# Interface mutations in a minibinder against a Suillineae MYND-type domain-containing protein

The target was a MYND-type domain-containing protein from Suillineae, possibly a single domain of it.

Target sequence: MRKSKKPQSLLRNNFNFPAFRGLPDEPENEIDLRYYDDGPFGFEPSQHWCFLGEIVDTIGLVRVLLRVKDKDGEVITIGLYTGDRGQALAPHIKIGHTVAVLYGEQHGFLDMSVGIRVEVASNIKIIPCSLEQLLKASDDVASLRKGKPRRCGSCGKDENASDNTHLRLCSRCRHTSYCGEDCQKKAWVEGHKVDCKALVGVQWFTAKNWRTFHDWFSF

Starting binder sequence: GKAETYAQVRAIFARARAEGQTLEQVHASLNALAAEVLARVDPRDWEDYEDYYDGSLLGYKMAVDAE

Predicted structure:
Amino acid sequence: MRKSKKPQSLLRNNFNFPAFRGLPDEPENEIDLRYYDDGPFGFEPSQHWCFLGEIVDTIGLVRVLLRVKDKDGEVITIGLYTGDRGQALAPHIKIGHTVAVLYGEQHGFLDMSVGIRVEVASNIKIIPCSLEQLLKASDDVASLRKGKPRRCGSCGKDENASDNTHLRLCSRCRHTSYCGEDCQKKAWVEGHKVDCKALVGVQWFTAKNWRTFHDWFSF
Amino acid sequence: GKAETYAQVRAIFARARAEGQTLEQVHASLNALAAEVLARVDPRDWEDYEDYYDGSLLGYKMAVDAE
């Protein structure tokens, strides 16, 4: 089914973007062979994975702790065991924003709760939109009209050089196009303000090659 | 040791509930206790104590929020 097939959204891929229960367990004697190869010189990483969750609470005495709801609706704890105990992350923390954790593993905390222990500051990032908004942005990128004229994000008019219809690209997200300033302002008020943030937030992910492993990603 | 610390934390939570303290007041009480205790424990044990304080505060907040 050529061209009628729904494009796969990157962030909805549960192999590269698993919910908490899809994460590898912390390795001791059991390496997760979904993400590692058993090679002649030991286990070698072969796949990328990244946890996504929406911040529902934050607290901490000694270090930053986040309570996050994952793609399956499970609420877990993310603990910042970085050198600064999460202080660099703290100004970005807001209820309803998305946290992304590269290479997270299932961890059992001493209070018997479960979650992710983050030890590398460049493996965690907060995106200033909800998880739903970020997933929608991923869908929008996946459904981009390849091989067709760009379309105004407000009025829906196609770009057409033969009648001098030319579209301007949003300078912030560089995804949505407009006939001009009036259409851009209308789209902004009608929903693009929110979508624009999410489209910016998804760009780091769409710029990466998730199919091949050459080296660890970092934010 | 750790048994004394556990008792002190439970006493803070019990007092907080009895007096209707705010979460900010509970946080301040725990912070003062943690600072005092960590100054006296072997640095090799700091992470266990730190995890206990953070986990206890989280557990207290979750219990209060469920009411």
């Amino acid at each position: 089914m050529r061209k009628s097939k729904k494009p796969q959204s990157l962030l909805r891929n549960n192999f590269n973007f698993p919910a908490f229960r899809g994460l590898p367990d912390e390795p001791e004697n059991e390496i997760d062979l979904r993400y590692y190869d058993d090679g002649p010189f030991g286990f070698e990483p072969s796949q990328h994975w990244c946890f996504l969750g929406e911040i529902v609470d934050t607290i901490g005495l000694v270090r930053v702790l986040l309570r996050v709801k994952d793609k399956d609706g499970e609420v877990i704890t993310i603990g910042l065991y970085t050198g600064d105990r999460g202080q660099a992350l703290a100004p970005h923390i807001k209820i309803g924003h998305t946290v992304a954790v590269l290479y997270g593993e299932q961890h059992g905390f001493l209070d018997m709760s479960v979650g992710i222990r983050v030890e590398v500051a460049s493996n965690i990032k907060i995106i200033p939109c909800s998880l739903e908004q970020l997933l929608k942005a991923s869908d929008d990128v996946a459904s981009l009209r390849k091989g067709k004229p760009r379309r105004c994000g407000s009025c829906g008019k196609d770009e057409n050089a033969s009648d001098n219809t030319h579209l301007r690209l949003c300078s912030r997200c560089r995804h949505t196009s407009y006939c001009g300033e009036d259409c851009q302002k209308k789209a902004w008020v009608e929903g693009h303000k929110v979508d624009c943030k999410a489209l910016v937030g998804v760009q780091w992910f769409t710029a990466k090659n998730w199919r091949t492993f050459h080296d660890w990603f970092s934010f | 040791g750790k048994a004394e610390t556990y008792a002190q934390v439970r006493a803070i939570f019990a007092r907080a509930r009895a007096e209707g303290q705010t979460l900010e007041q509970v946080h301040a009480s725990l912070n003062a206790l943690a600072a005092e205790v960590l100054a006296r424990v072997d640095p090799r044990d700091w992470e266990d104590y730190e995890d206990y304080y953070d986990g206890s505060l989280l557990g207290y907040k979750m219990a209060v929020d469920a009411e």

All structures and effects described here were computed by structure prediction, and none was confirmed by experiment.

## Side chains along the binder's second and third helices

Trial 1 introduced L58W and K61V into helix 3 of the binder, and the modelled interface deteriorated relative to the starting design, which served as the baseline. A leucine became a much bulkier aromatic residue, and a long, positively charged lysine became a short hydrophobic one. Neither design could be placed on the target with confidence, so no contacts could explain the difference.

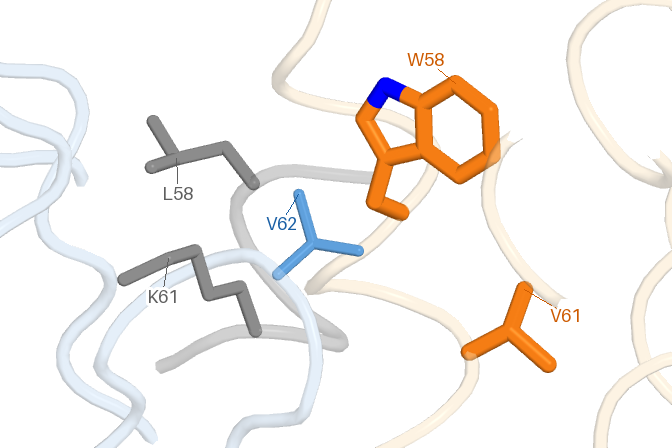
L58W and K61V near target V62, with the old binder laid onto the new pose, old side chains in gray, new ones in orange and the target residue in blue. Each close-up shows one of several predicted models, with close polar atoms joined by dashes; the text counts only contacts that most of the models share.

In trial 2, the helix 3 mutations D54F and L58Y had a negative predicted effect. Together they removed a negative charge and added two aromatic rings. Such rings can bury considerable surface where a partner has room for them, but the binder's position remained uncertain, and neither mutation could be blamed individually.

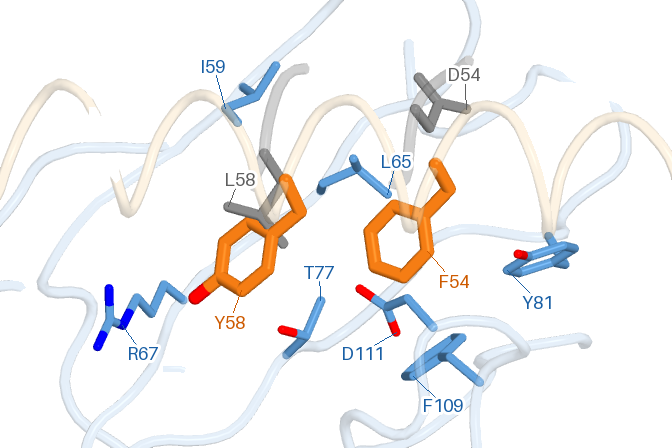
D54F and L58Y with target residues I59, L65, R67, T77, Y81, F109 and D111.

Trial 3 paired N31M in helix 2 with K61W in helix 3, a combination predicted to diminish binding. Both mutations exchanged a polar side chain for a more hydrophobic one, and no reliable binding mode emerged. Binder K61 had now been replaced in two unfavorable variants, which suggested that the lysine was useful, although it had never been changed alone.

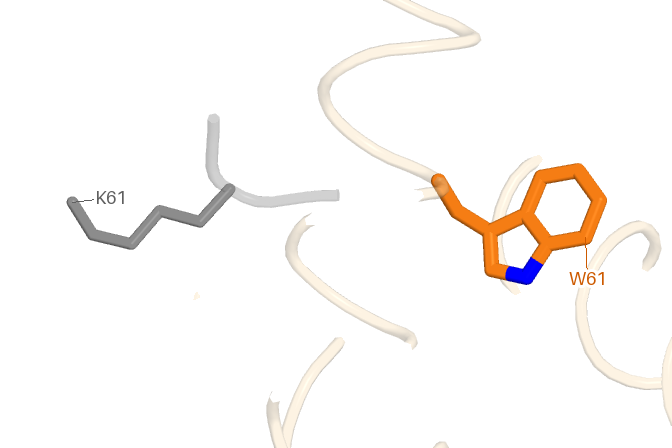
K61W, with the old binder laid onto the new pose and no target residue near enough to draw.

With L23Q in helix 2 and D54T in helix 3, predicted affinity decreased in trial 4. The first mutation made a hydrophobic position polar, while the second replaced a carboxylate with a neutral, β-branched side chain. The complex was too poorly defined to show which mattered.

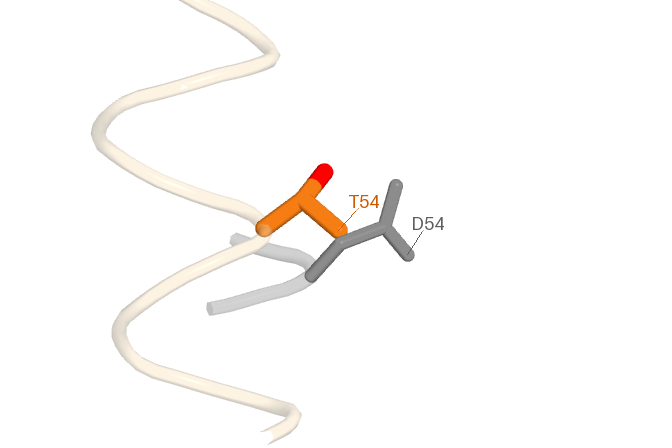
D54T, with the old binder laid onto the new pose and no target residue within drawing distance.

Trial 5 combined H27M in helix 2 with E47Q in helix 3, and the predicted effect was negative. Methionine offered a flexible, nonpolar chain in place of the imidazole ring, and glutamine kept the shape of glutamate without its charge. The lost charge may have been costly, but there was no trustworthy arrangement of the chains against which to check that idea.

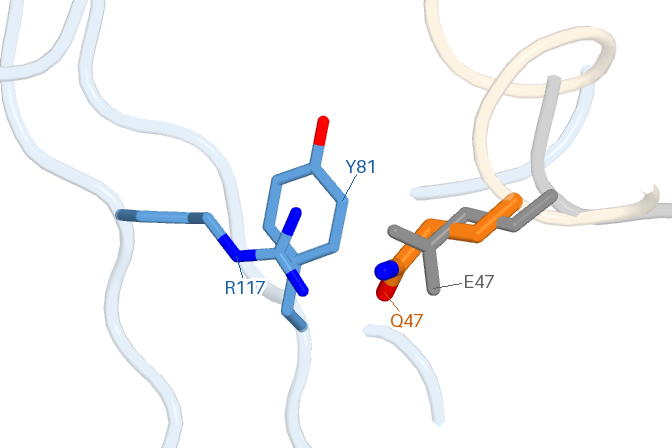
E47Q with target residues Y81 and R117.

H27M appeared again in trial 6, this time with D54V, and the modelled interface deteriorated. Valine cannot form the side-chain hydrogen bonds available to aspartate. However, the binder again lacked a dependable placement, and the two mutations could not be separated.

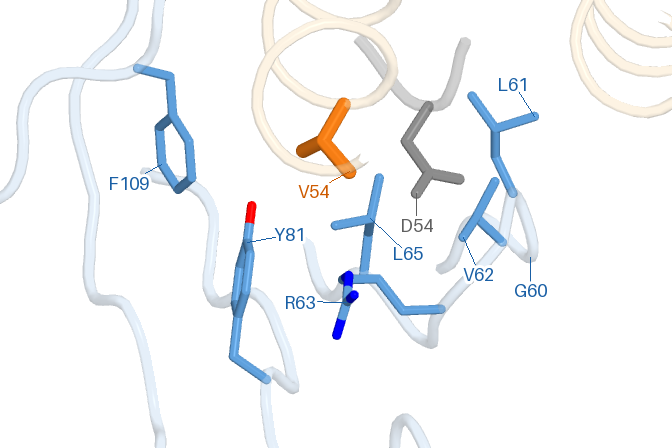
D54V with target residues G60, L61, V62, R63, L65, Y81 and F109.

Trial 7 tested E50Q and K61Y, both in helix 3, which were predicted to diminish binding. The pair removed one charge of each sign, leaving the net charge unchanged. Individual charged groups may therefore have mattered more than their sum, though the uncertain model offered no contacts to support this.

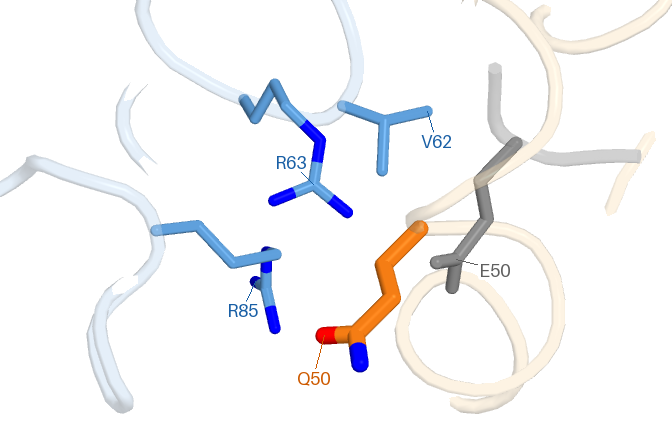
E50Q with target residues V62, R63 and R85.

Trial 8 made D54I alone, and predicted affinity decreased. Although the binding mode was still unresolved, the loss could be assigned to a single position. Variants carrying phenylalanine, threonine or valine there had also fallen below the baseline, consistent with a need for something aspartate supplied, such as its compact hydrogen-bonding carboxylate.

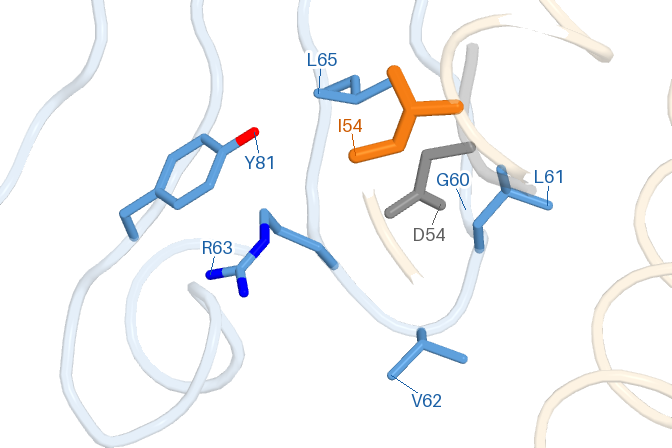
D54I with target residues G60, L61, V62, R63, L65 and Y81.

## Around the target's L61 and L110 loops

The single helix 3 mutation Y53V had a negative predicted effect in trial 9. Valine is smaller than tyrosine and less suited to a helix, so either lost surface or a less stable helix could have been responsible. Without a credible docked structure, the cause stayed open, and the starting design remained the baseline.

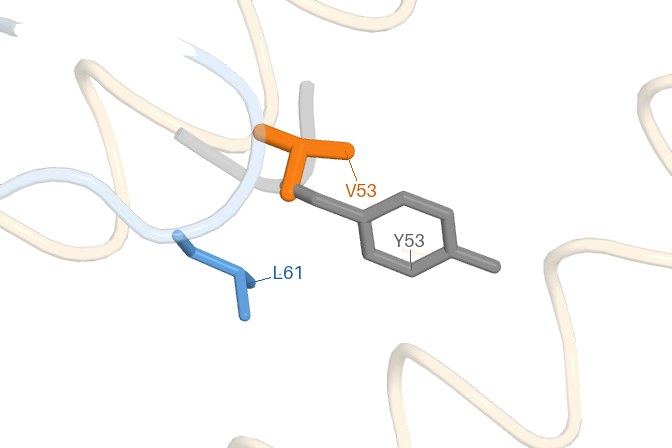
Y53V with target residue L61.

Trial 10 combined N31R in helix 2 with Y53F, and the modelled interface improved. The binder now adopted a well-defined position, in which its F53 rested against target L61 and its R31 grazed the same loop residue. Phenylalanine retains the ring of tyrosine without the polar hydroxyl, making it a natural partner for leucine. Together with the valine result, this suggested that position 53 favored a large nonpolar ring, although the contribution of N31R was not isolated. Both mutations entered the baseline.

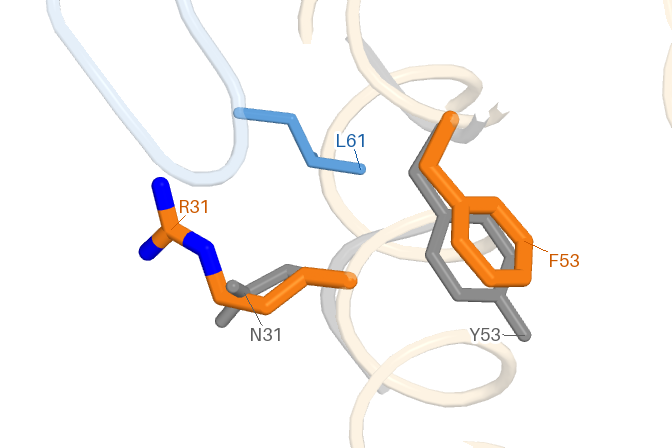
Y53F and N31R with target residue L61.

In trial 11, Y52I in helix 3 was predicted to boost binding. The tyrosine had made no consistent contact with the target, whereas the isoleucine lightly brushed target L110. An aliphatic side chain may have fitted better beside that leucine, but so marginal a contact did not fully explain the gain. Y52I was carried forward.

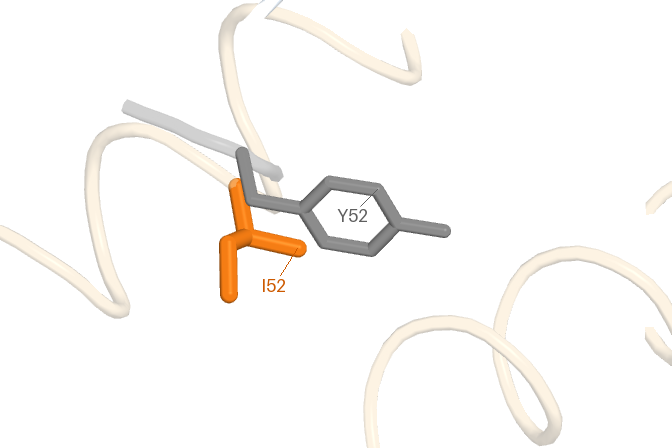
Y52I, with no target residue close enough to be shown.

Trial 12 introduced L30I in helix 2 and D54G in helix 3, and predicted affinity decreased sharply. In the baseline, binder L30 lay against target L61. Binder D54 formed hydrogen bonds to the backbone of target L61, V62 and R63, pressed against V62 and made a salt bridge with R63. After the mutations, the binder could no longer be positioned reliably.

Glycine has no side chain with which to hold a loop backbone, and it also tends to destabilize helices. Loss of this polar anchor was thus a plausible cause, and one that fitted every earlier replacement of D54. The altered branching at position 30 may also have contributed. Neither mutation was kept.

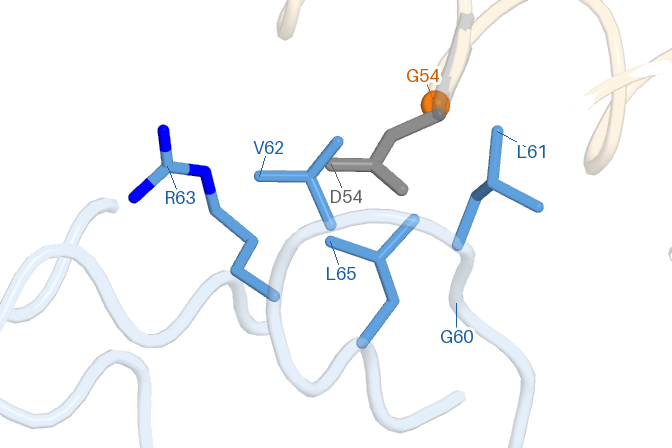
D54G with target residues G60, L61, V62, R63 and L65, with the variant laid onto the earlier design's pose.

Trial 13 introduced H27K in helix 2 and G55L in helix 3, and predicted affinity increased sharply. Binder G55 had only skimmed target D111, but the leucine settled against target F109, L110 and D111. Binder K27 preserved the histidine's contact with target L61 while giving up its hydrogen bond to the backbone of target G60. Elsewhere, binder L23 came to rest on target I59, and binder R31 engaged target L61 more fully. The salt bridge from binder D54 to target R63 disappeared, as did the contact between binder L58 and target T77.

The simplest interpretation was that leucine covered a hydrophobic patch that glycine had left vacant, although the paired mutations prevented firm attribution. The result also suggested that the backbone hydrogen bonds made by binder D54 mattered more than its salt bridge. This variant became the baseline.

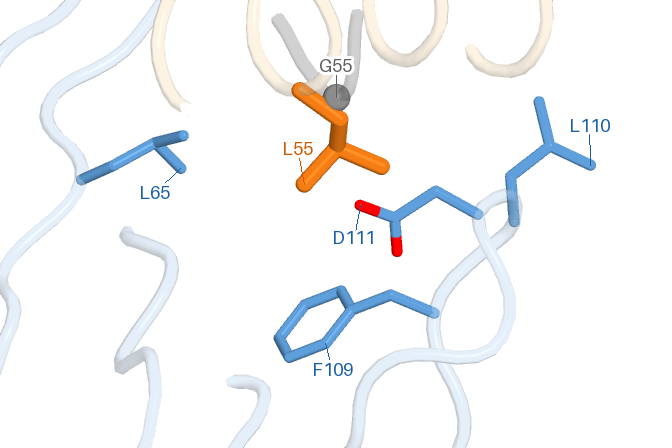
G55L with target residues L65, F109, L110 and D111.

## The binder's first helix

K2Y, in trial 14, left the modelled interface essentially unchanged. Neither lysine nor tyrosine made a persistent contact with the target from this position near the start of helix 1, which probably explained why exchanging a charge for a ring mattered so little. The baseline was retained.

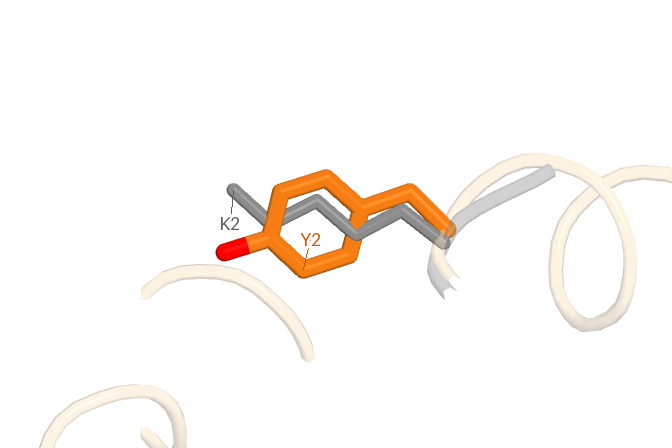
K2Y, with no target residue near enough to draw.

For the neighboring mutation A3P, in trial 15, the predicted effect was neutral. Neither residue engaged the target in any sustained way. Proline usually disrupts the middle of a helix but is often tolerated in the first turn, where its missing amide hydrogen is not needed, and that may have applied here. The mutation was not adopted.

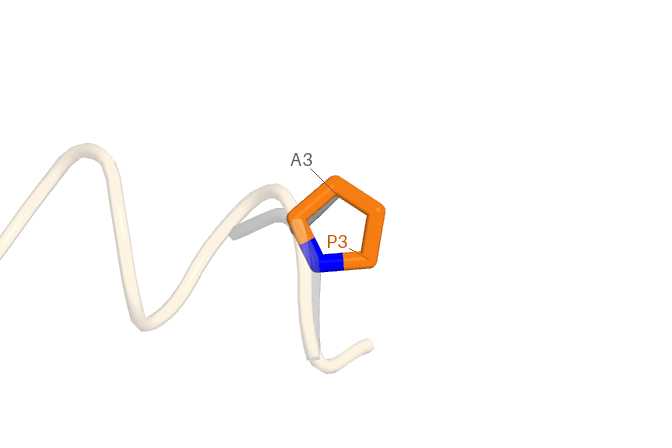
A3P, with no target residue within drawing distance.

## The surface around target F109, L110 and D111

Trial 16 made two conservative mutations, R31K in helix 2 and L55I in helix 3, and the modelled interface deteriorated. Binder K31 lay against target L61, as the arginine had. Binder I55 still met target F109 and D111 but no longer reached L110, while binder L58 regained its contact with target T77. Isoleucine branches closer to the backbone than leucine and may have covered the hydrophobic patch less completely, though a cost from R31K could not be excluded. The baseline kept R31 and L55.

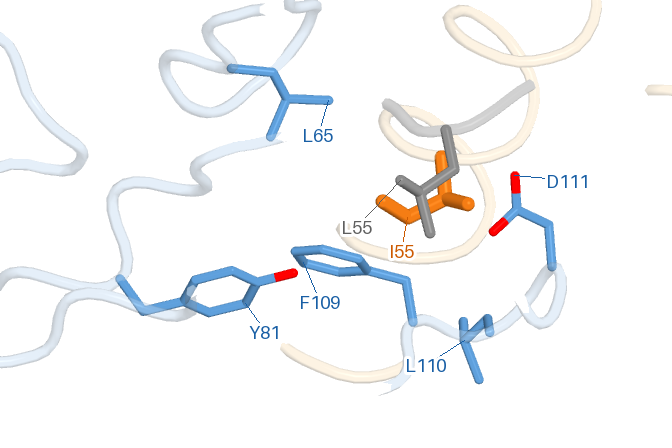
L55I with target residues L65, Y81, F109, L110 and D111.

In trial 17, G59K in helix 3 and E67Q at the binder's C terminus left predicted affinity about the same. Where the glycine had made no regular contact, the lysine formed a salt bridge with target D111, and binder L58 again met target T77. Binder position 67 had no lasting target partner in either form. The new ion pair may have done little more than repay the cost of desolvating and ordering a flexible lysine. Neither mutation was carried forward.

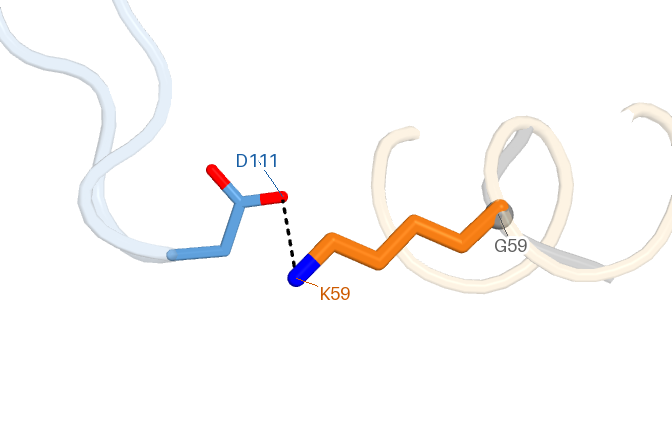
G59K with target residue D111.

## The interface as a whole

The best design overall came from trial 13. It carried H27K, N31R, Y52I, Y53F and G55L, and its modelled interface was confidently defined and greatly improved over that of the starting design.

Final binder sequence: GKAETYAQVRAIFARARAEGQTLEQVKASLRALAAEVLARVDPRDWEDYEDIFDLSLLGYKMAVDAE

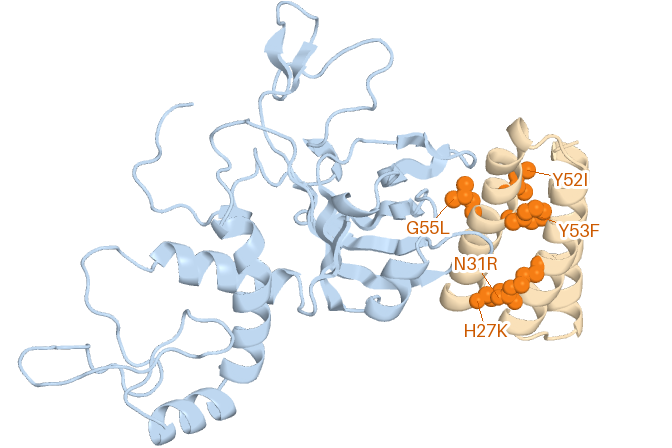
The whole final complex, with the target in pale blue, the binder in pale orange and the side chains that differ from the start as orange spheres.

The predictions favored a binder that held the target's L61 loop through both backbone and side chains. Aspartate at binder position 54 supplied hydrogen bonds to the backbone of target L61, V62 and R63. Binder K27, L30, R31, F53 and L57 gathered around target L61, offering nonpolar side chains or the long aliphatic stems of charged ones. Binder L23, L57 and L58 extended this cover to target I59, with L58 also reaching target L65 and, alongside binder M62, target R67. At the target's F109 and L110 patch, the preferred design had leucine at position 55 and isoleucine at the peripheral position 52.

Polar partners complemented this hydrophobic surface. Binder E47 formed a salt bridge with target R117, binder E50 with target R63 and R85, and binder K61 with target D57, while binder D51 hydrogen-bonded to target Y81. Every variant that neutralized binder E47, E50 or K61 had a negative predicted effect, although each carried a second mutation and lacked a reliable structure. Binder D65 lay near the like-charged target D57, a possible repulsion that no trial examined.

The predictions thus argued against replacing binder D54, shrinking position 53 to valine and, more tentatively, placing bulky aromatics at 58 or isoleucine at 55. Mutations at the binder's ends and an extra salt bridge from position 59 brought no evident benefit. They favored an aspartate anchored on the target's loop backbone, closely fitting nonpolar side chains over target I59, L61, F109 and L110, and complementary charges around them.